The target is a SpoIIAA-like protein from Gammaproteobacteria. Its binding site combines a β-strand, available for backbone pairing, with neighbouring loops and a helical surface of hydrophobic and acidic side chains.

Target sequence: MLFPNLGQFSLTVSNNILEVYVTGAWDLAMANLLVDEMLPISEEFNNVHWAAIIDCRRWVLSTPESQVKVREGIARNIEKGLRRAAYVVDTNHIKHVQLERTNPQLTDSSPTLQAYERQYFSSYLEALKWLQSEGYTP

Starting minibinder, 67 residues: MRVDRLTAQEATLRRKDGAEERNVLALFRFDRRTGEVRFLYASSDVTVDDGDEVVLRDGRVVRVRLQ

The predicted pose of the binder on its target:
């Protein structure tokens, strides 16, 4: 069993980019708090398209129920205008699998979900450059 | 649009009577202009009273101001 790390998140909005920093190991309580706090932020964008840059390099893992909860929250954010998510990760394949489970699955679903795109980067700078190339600026 | 930094972390609640409760998941706002940190609320299973103190992981102490 790995030694548990205390979880944390930080949220900052600059212009049309939400910056998210996540650390440690997450359970459902942390996921609930994140989703609850994202609600007013998503409403403040007022259906104007926005992007997120998510730094997960200090994140360790999350429980399956946390993954489900955050996935539901991301789906709602997409309905409220989230269009691009740039994940900053180390090269840990397990982390990539968890992040994919934490995101809505692309199916024969709504056009809004089809307009959403996520990508993975090993550096914050490359993630930010991608968002800027897509029209989003801090 | 601009939102000051919102941070969630487990903190230590110091009650006015001297009691402490550790590992309290709480939300804080960091004011970008002043550097002020304000306690917003704790997770639903913990009661926090006006005048209690919350100690962040970095050692900073924030007094609870309800309303």
């Amino acid at each position: 069993m790995l030694f548990p790390n205390l979880g944390q998140f930080s949220l900052t909005v600059s212009n049309n980019i939400l910056e998210v920093y996540v650390t440690g190991a997450w359970d459902l309580a942390m996921a609930n708090l994140l989703v609850d706090e994202m609600l007013p932020i998503s409403e403040e964008f007022n259906n104007v398209h926005w992007a997120a840059i998510i730094d997960c390099r200090r994140w360790v893992l999350s429980t399956p129920e946390s993954q489900v909860k955050v996935r539901e929250g991301i789906a709602r954010n997409i309905e409220k205008g989230l269009r691009r998510a740039a994940y900053v990760v180390d090269t840990n394949h397990i982390k990539h699998v968890q992040l994919e489970r934490t995101n809505p699955q692309l199916t024969d679903s709504s056009p809004t979900l089809q307009a959403y795109e996520r990508q993975y980067f090993s550096s914050y700078l490359e993630a930010l450059k991608w968002l800027q190339s897509e029209g989003y600026t801090p | 649009m601009r939102v000051d930094r919102l941070t969630a972390q487990e903190a230590t609640l110091r009650r006015k009577d001297g009691a402490e409760e550790r590992n309290v998941l709480a939300l804080f706002r960091f004011d970008r202009r002043t550097g002020e940190v304000r306690f917003l609320y704790a997770s639903s299973d913990v009661t926090v009273d006006d005048g209690d103190e919350v100690v962040l992981r970095d050692g900073r102490v924030v007094r609870v101001r309800l309303q």

The binder's N-terminal segment runs along the target strand, with Met1, Val3, Leu6 and Ala8 making backbone hydrogen bonds to target Asn15, Val13, Leu11 and Phe9, respectively. Binder Leu25, Leu27 and Tyr41 face the helical surface. All structures and outcomes here come from computational prediction, not from measurement. Each design mutates the reference, meaning the best binder so far, initially the starting sequence.

Design 1 has tyrosine in place of Arg5 and threonine in place of Leu25, and scores below the reference. Arg5 originally lies against target Ser10, and Leu25 against target Ala29, Met30 and Leu33; the mutant cannot be placed reliably. A small, polar threonine may cover that hydrophobic patch poorly, although either mutation could be responsible.

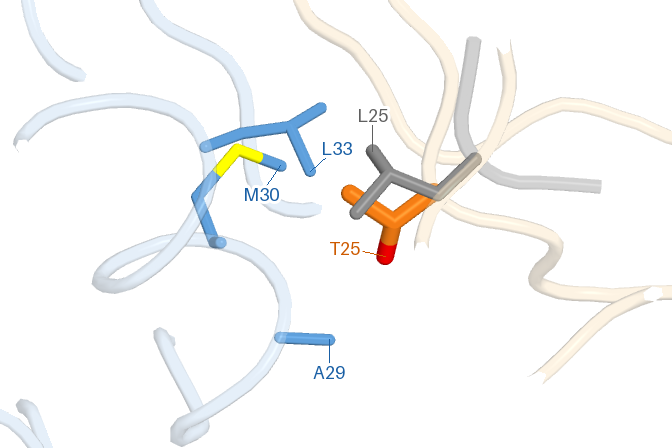
Threonine in place of Leu25 near target Ala29, Met30 and Leu33, with the old side chain gray, the new one orange and target residues blue. Throughout, dashed lines are the polar contacts of just the one model drawn; the discussion ignores those that don't recur across predictions.

Design 2, with valine in place of Glu10 and arginine in place of Tyr41, outperforms the reference in silico. Val10 rests on target Leu6, which the glutamate only grazes. Arg41 exchanges the tyrosine's packing on target Leu33 and Glu37, and its hydrogen bond to the latter, for a salt bridge with Glu37. Binder Ala8 also loses contact with Leu33. Added hydrophobic contact, charge pairing or both may explain the gain, and both mutations are carried forward.

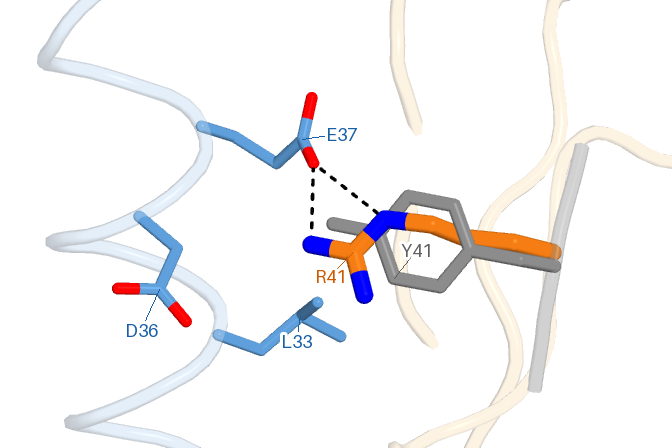
Arginine in place of Tyr41, with target Leu33, Asp36 and Glu37.

Design 3 puts leucine in place of Met1 and aspartate in place of Leu6, and is predicted to bind more weakly. Met1 nestles among target Val13, Ile41, Glu44 and Phe45, whereas leucine only brushes Val13 and Asn15 and lacks the backbone bond to the latter. Asp6 still pairs with target Leu11 but brings negative charge close to target Glu37. Lost packing and repulsion are both plausible costs.

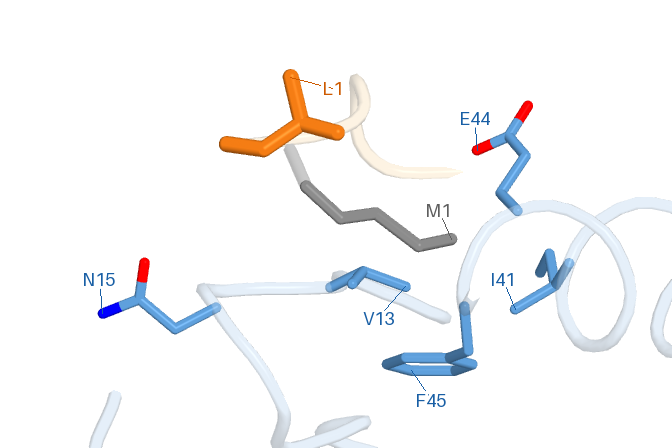
Leucine in place of Met1, with target Val13, Asn15, Ile41, Glu44 and Phe45.

With phenylalanine in place of Leu6 and leucine in place of Val10, design 4 scores far below the reference. The original residues supply a backbone bond to target Leu11 and contact with target Leu6, respectively, and the mutant yields no dependable complex. Both side chains grow, so crowding along the paired strand is possible, but no contacts establish this.

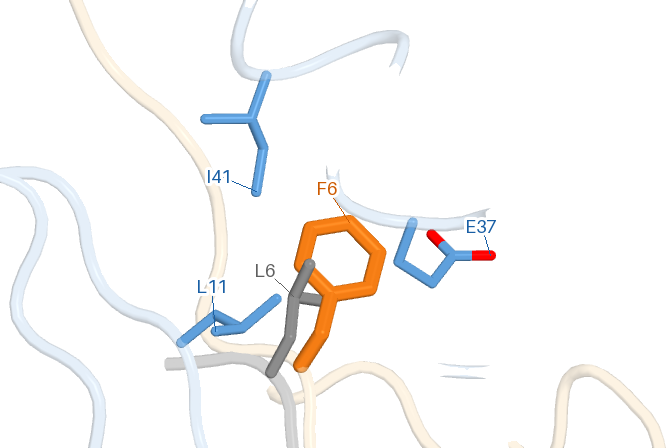
Phenylalanine in place of binder Leu6, with target Leu11, Glu37 and Ile41.

In design 5, leucine in place of Arg41 and proline in place of Arg57 are together predicted to be very harmful. The binding mode becomes uncertain. Leucine cannot keep the salt bridge to target Glu37, and proline lacks the reach and donor groups with which Arg57 contacts target Leu6 and the backbone of Gly7. Either loss could matter.

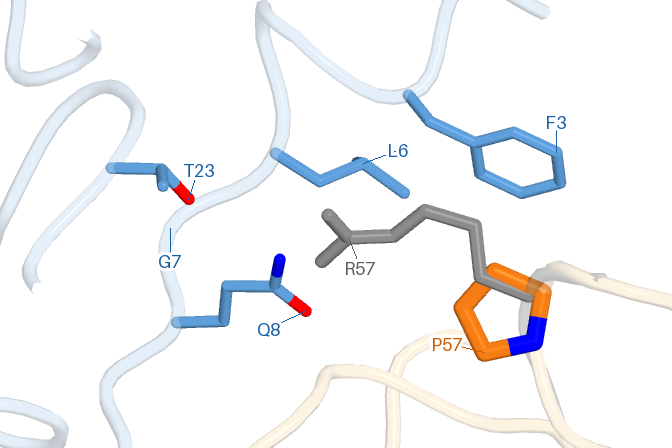
Proline in place of Arg57, with target Phe3, Leu6, Gly7, Gln8 and Thr23.

Design 6 carries arginine in place of Val3 and scores about level with the reference, which is retained. Valine both packs against target Val13 and bonds to its backbone, while arginine only skims target Thr12, Val13 and Ser14. Binder Met1 also loses its backbone bond to target Asn15. The contacts do not explain why these losses cost so little.

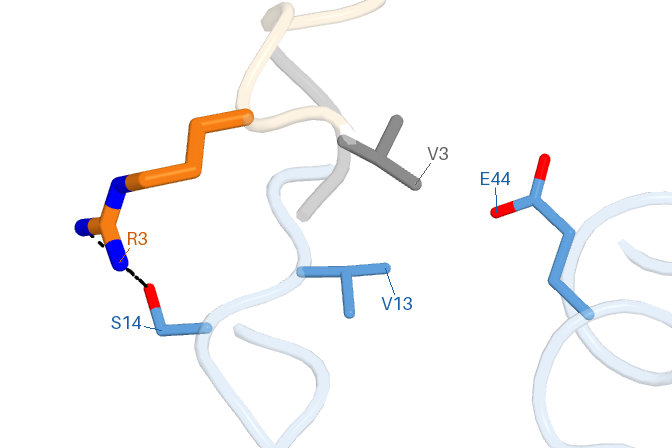
Arginine in place of Val3, with target Val13, Ser14 and Glu44.

Design 7 combines valine in place of Ala8 with tyrosine in place of Arg41, and underperforms severely in silico. In the reference, Ala8 pairs with and packs against target Phe9, while Arg41 engages target Glu37; the mutant has no trustworthy placement. Since the starting binder accommodates Tyr41, suspicion falls on the branched valine, although the salt bridge is removed too.

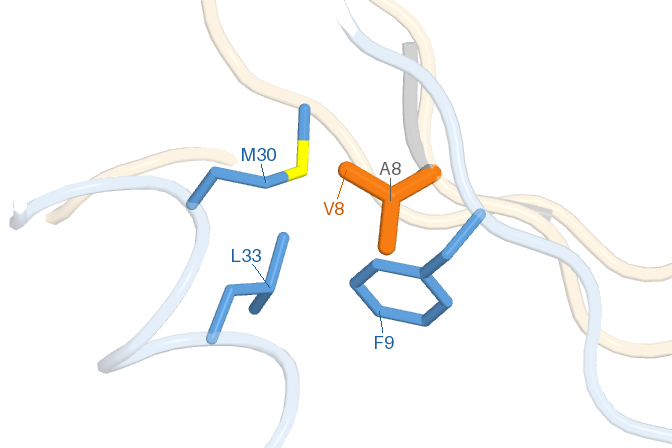
Valine in place of Ala8, superimposed on the reference pose, with target Phe9, Met30 and Leu33.

Valine in place of Thr7, in design 8, is predicted to be helpful and enters the reference. The side chain keeps its contact with target Gln8 but gives up a hydrogen bond to target Ser10. Elsewhere, binder Gln9 gains a hydrogen bond to target Gln8, and binder Arg32 meets target Thr12 and bonds to Ser14, while binder Val3 loses its backbone bond to target Val13. Valine resembles threonine in shape and suits a β-strand, so the benefit may come from a subtle reseating of the binder.

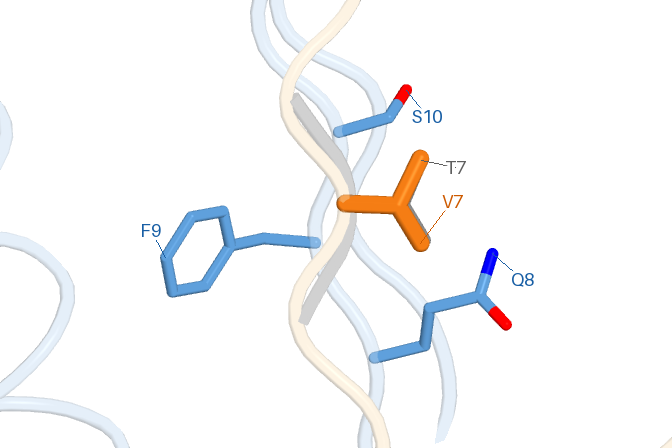
Valine in place of Thr7, with target Gln8, Phe9 and Ser10.

Design 9 introduces aspartate in place of Val10 and glutamate in place of Arg57, and scores below the reference. Asp10 still touches target Leu6. Glu57 abandons the arginine's contacts with target Leu6 and Gly7 and hydrogen-bonds to target Gln8, which loses its bond to binder Gln9. Two carboxylates are probably poor neighbours for a leucine-bearing loop, though their effects cannot be separated.

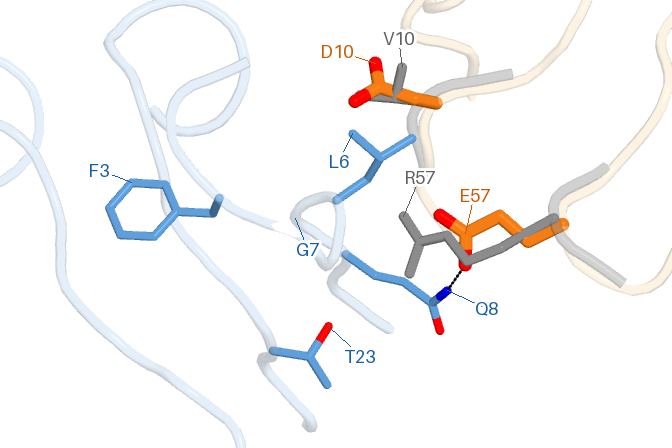
Glutamate in place of Arg57 and aspartate in place of Val10, with target Leu6, Gly7 and Gln8.

In design 10, asparagine in place of Arg2 is predicted to be harmless but brings no clear gain, and is not kept. Both residues make only glancing contact around target Val13 and Ser14, with asparagine also approaching Asn15. Binder Val3 regains its backbone bond to target Val13. The tolerance fits a side chain that contributes little in this setting.

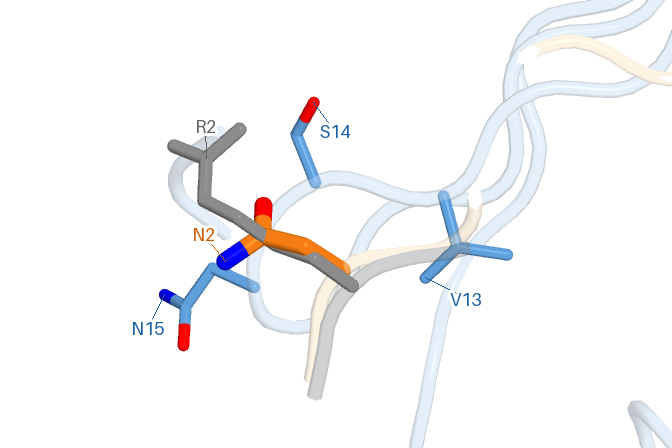
Asparagine in place of Arg2, with target Val13, Ser14 and Asn15.

Design 11, with isoleucine in place of Ala8, is predicted to bind far more weakly. In the current reference, the alanine sits against target Phe9 and Leu33 while its backbone pairs with Phe9. With isoleucine, no convincing complex forms. This single mutation suggests that the space between the target's strand and helix admits a methyl group but not a bulky, branched side chain.

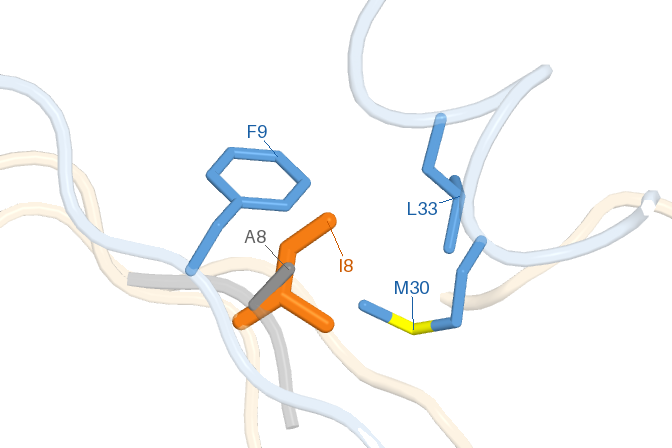
Isoleucine in place of Ala8, with target Phe9, Met30 and Leu33.

Design 12 has glutamine in place of Leu6 and roughly matches the reference, so leucine stays. Glutamine preserves the backbone bond to target Leu11 and adds packing and a hydrogen bond with target Glu37. Binder Val3 recovers its bond to target Val13, but binder Arg32 loses its bond to target Ser14. That loss and the cost of desolvating an amide may offset the gains.

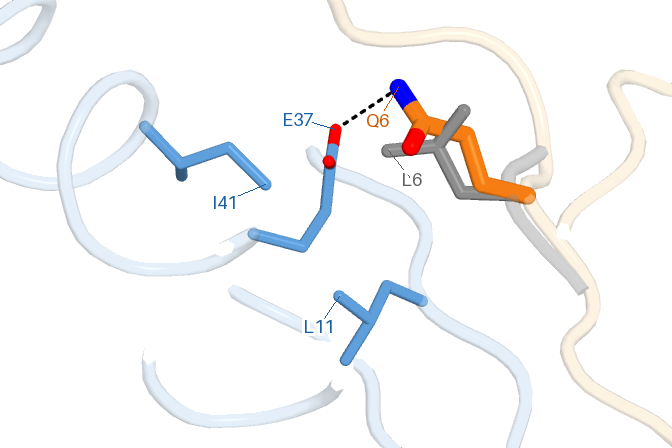
Glutamine in place of binder Leu6, with target Leu11, Glu37 and Ile41.

With asparagine in place of Leu6, design 13 underperforms in silico. Asparagine also hydrogen-bonds to target Glu37, but the backbone bond to target Leu11 disappears, and binder Met1 loses its packing with target Val13, Glu44 and Phe45. A salt bridge from binder Arg2 to target Glu19 and a restored bond from binder Val3 to target Val13 do not compensate. Being shorter than glutamine, asparagine may reach Glu37 only by pulling the strand out of position.

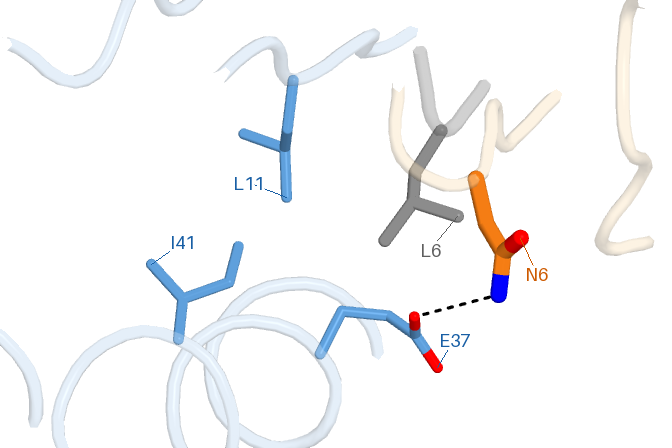
Asparagine in place of binder Leu6, with target Leu11, Glu37 and Ile41.

Design 14 pairs isoleucine in place of Leu25 with glutamate in place of Arg41, and scores far below the reference. Its position on the target is unresolved. Glutamate would turn the salt bridge with target Glu37 into a repulsion, and β-branching at position 25 might disturb the fit against target Ala29, Met30 and Leu33. Neither explanation is tested alone.

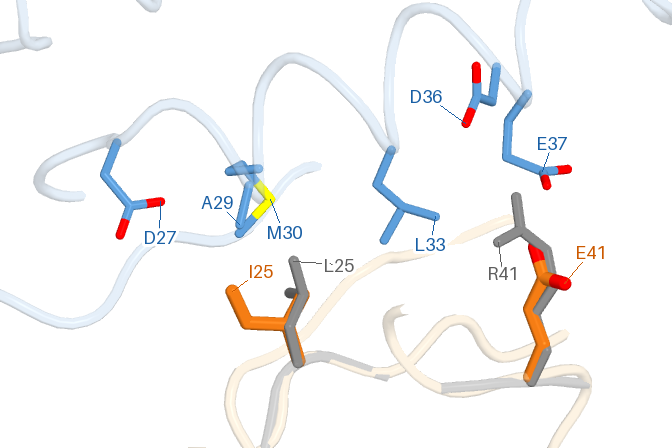
Isoleucine in place of Leu25 and glutamate in place of Arg41, superimposed on the reference pose, with target Ala29, Met30, Leu33, Asp36 and Glu37.

Arginine in place of Ala8 and lysine in place of Arg41, in design 15, are jointly predicted to be very harmful. No reliable arrangement replaces the original contacts with target Phe9, Leu33 and Glu37. Lysine retains the charge that complements Glu37, making the long arginine in alanine's confined space the likelier cause, though lysine's shorter reach may contribute.

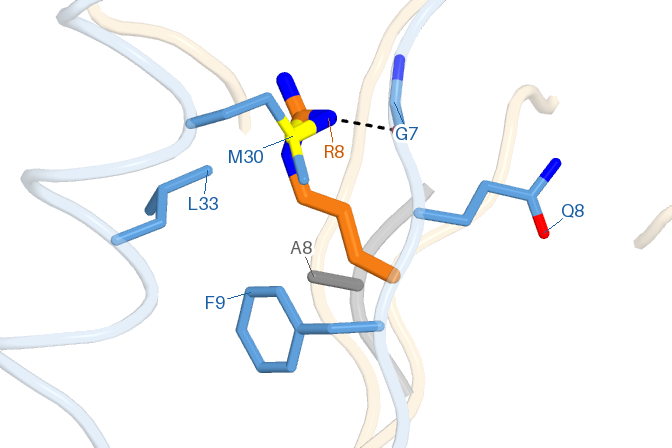
Arginine in place of Ala8, with target Gly7, Gln8, Phe9, Met30 and Leu33.

Design 16 combines asparagine in place of Arg2 with arginine in place of Val3, and is predicted to bind more tightly, becoming the reference. Where Arg2 makes little contact, Asn2 hydrogen-bonds to the backbone of target Asn15. Arg3 keeps valine's packing on target Val13, adds a backbone bond to it, lies against target Ile41 and forms a salt bridge with target Glu44. Each mutation is about neutral alone, Arg3 having been tested on an earlier reference. The asparagine may therefore help position the loop so that arginine can reach the helix.

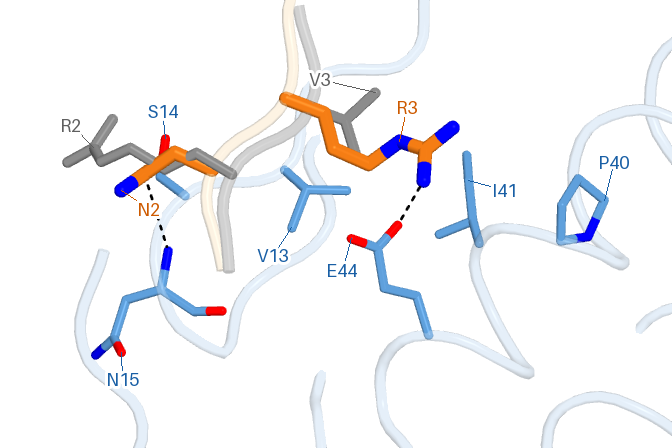
Arginine in place of Val3 and asparagine in place of Arg2, with target Val13, Asn15, Ile41 and Glu44.

Design 17, with phenylalanine in place of Asp4 and tryptophan in place of Ala8, underperforms by a wide margin in silico. The mutant cannot be docked with confidence. Asp4 only grazes target Leu11, whereas Ala8 fits against target Phe9 and Leu33. Crowding by tryptophan would agree with every other enlargement at position 8, although an effect of Phe4 is not excluded.

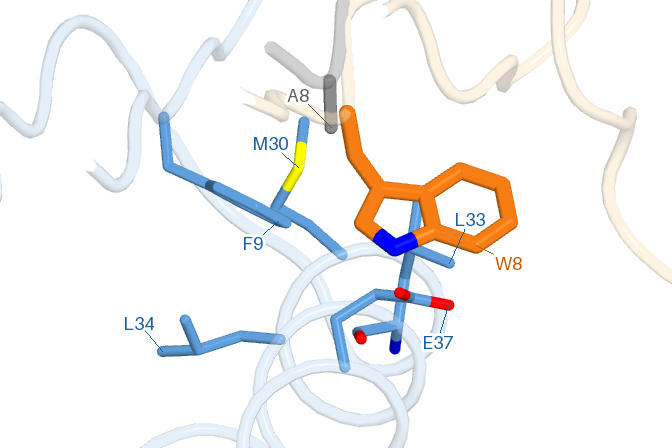
Tryptophan in place of Ala8, superimposed on the reference pose, with target Phe9, Met30, Leu33, Leu34 and Glu37.

The best binder overall is design 16, which carries Asn2, Arg3, Val7, Val10 and Arg41. It scores far above the starting sequence, and its interface is predicted with confidence.

Final sequence: MNRDRLVAQVATLRRKDGAEERNVLALFRFDRRTGEVRFLRASSDVTVDDGDEVVLRDGRVVRVRLQ

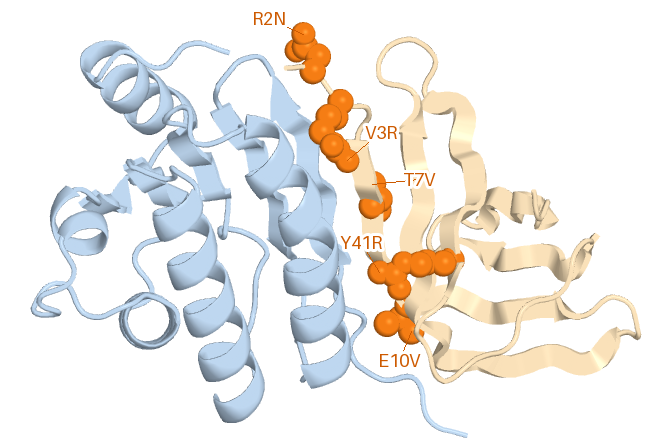
The whole final complex, with the target pale blue, the binder pale orange and side chains that differ from the start as orange spheres.

The predictions favor a binder whose N-terminal segment pairs with the target backbone from Phe9 to Asn15, through binder positions 1, 3, 6 and 8. Alanine is preferred at position 8, against target Phe9 and Leu33, valine at position 7, and leucine or glutamine at position 6. Hydrophobic contact comes from binder Met1 against target Val13, Ile41 and Phe45, binder Val10 against target Leu6, and binder Leu25 against target Ala29, Met30 and Leu33. Arginines at binder positions 41 and 3 complement target Glu37 and Glu44, the latter when accompanied by Asn2, while binder Arg57 holds the target loop at Leu6 and Gly7. The preferences at positions 1, 10, 25, 41 and 57 rest on paired mutations and are less certain. The predictions disfavor larger residues at position 8 and asparagine at position 6, as well as designs that bring acidic side chains near target Glu37 or the loop around target Leu6.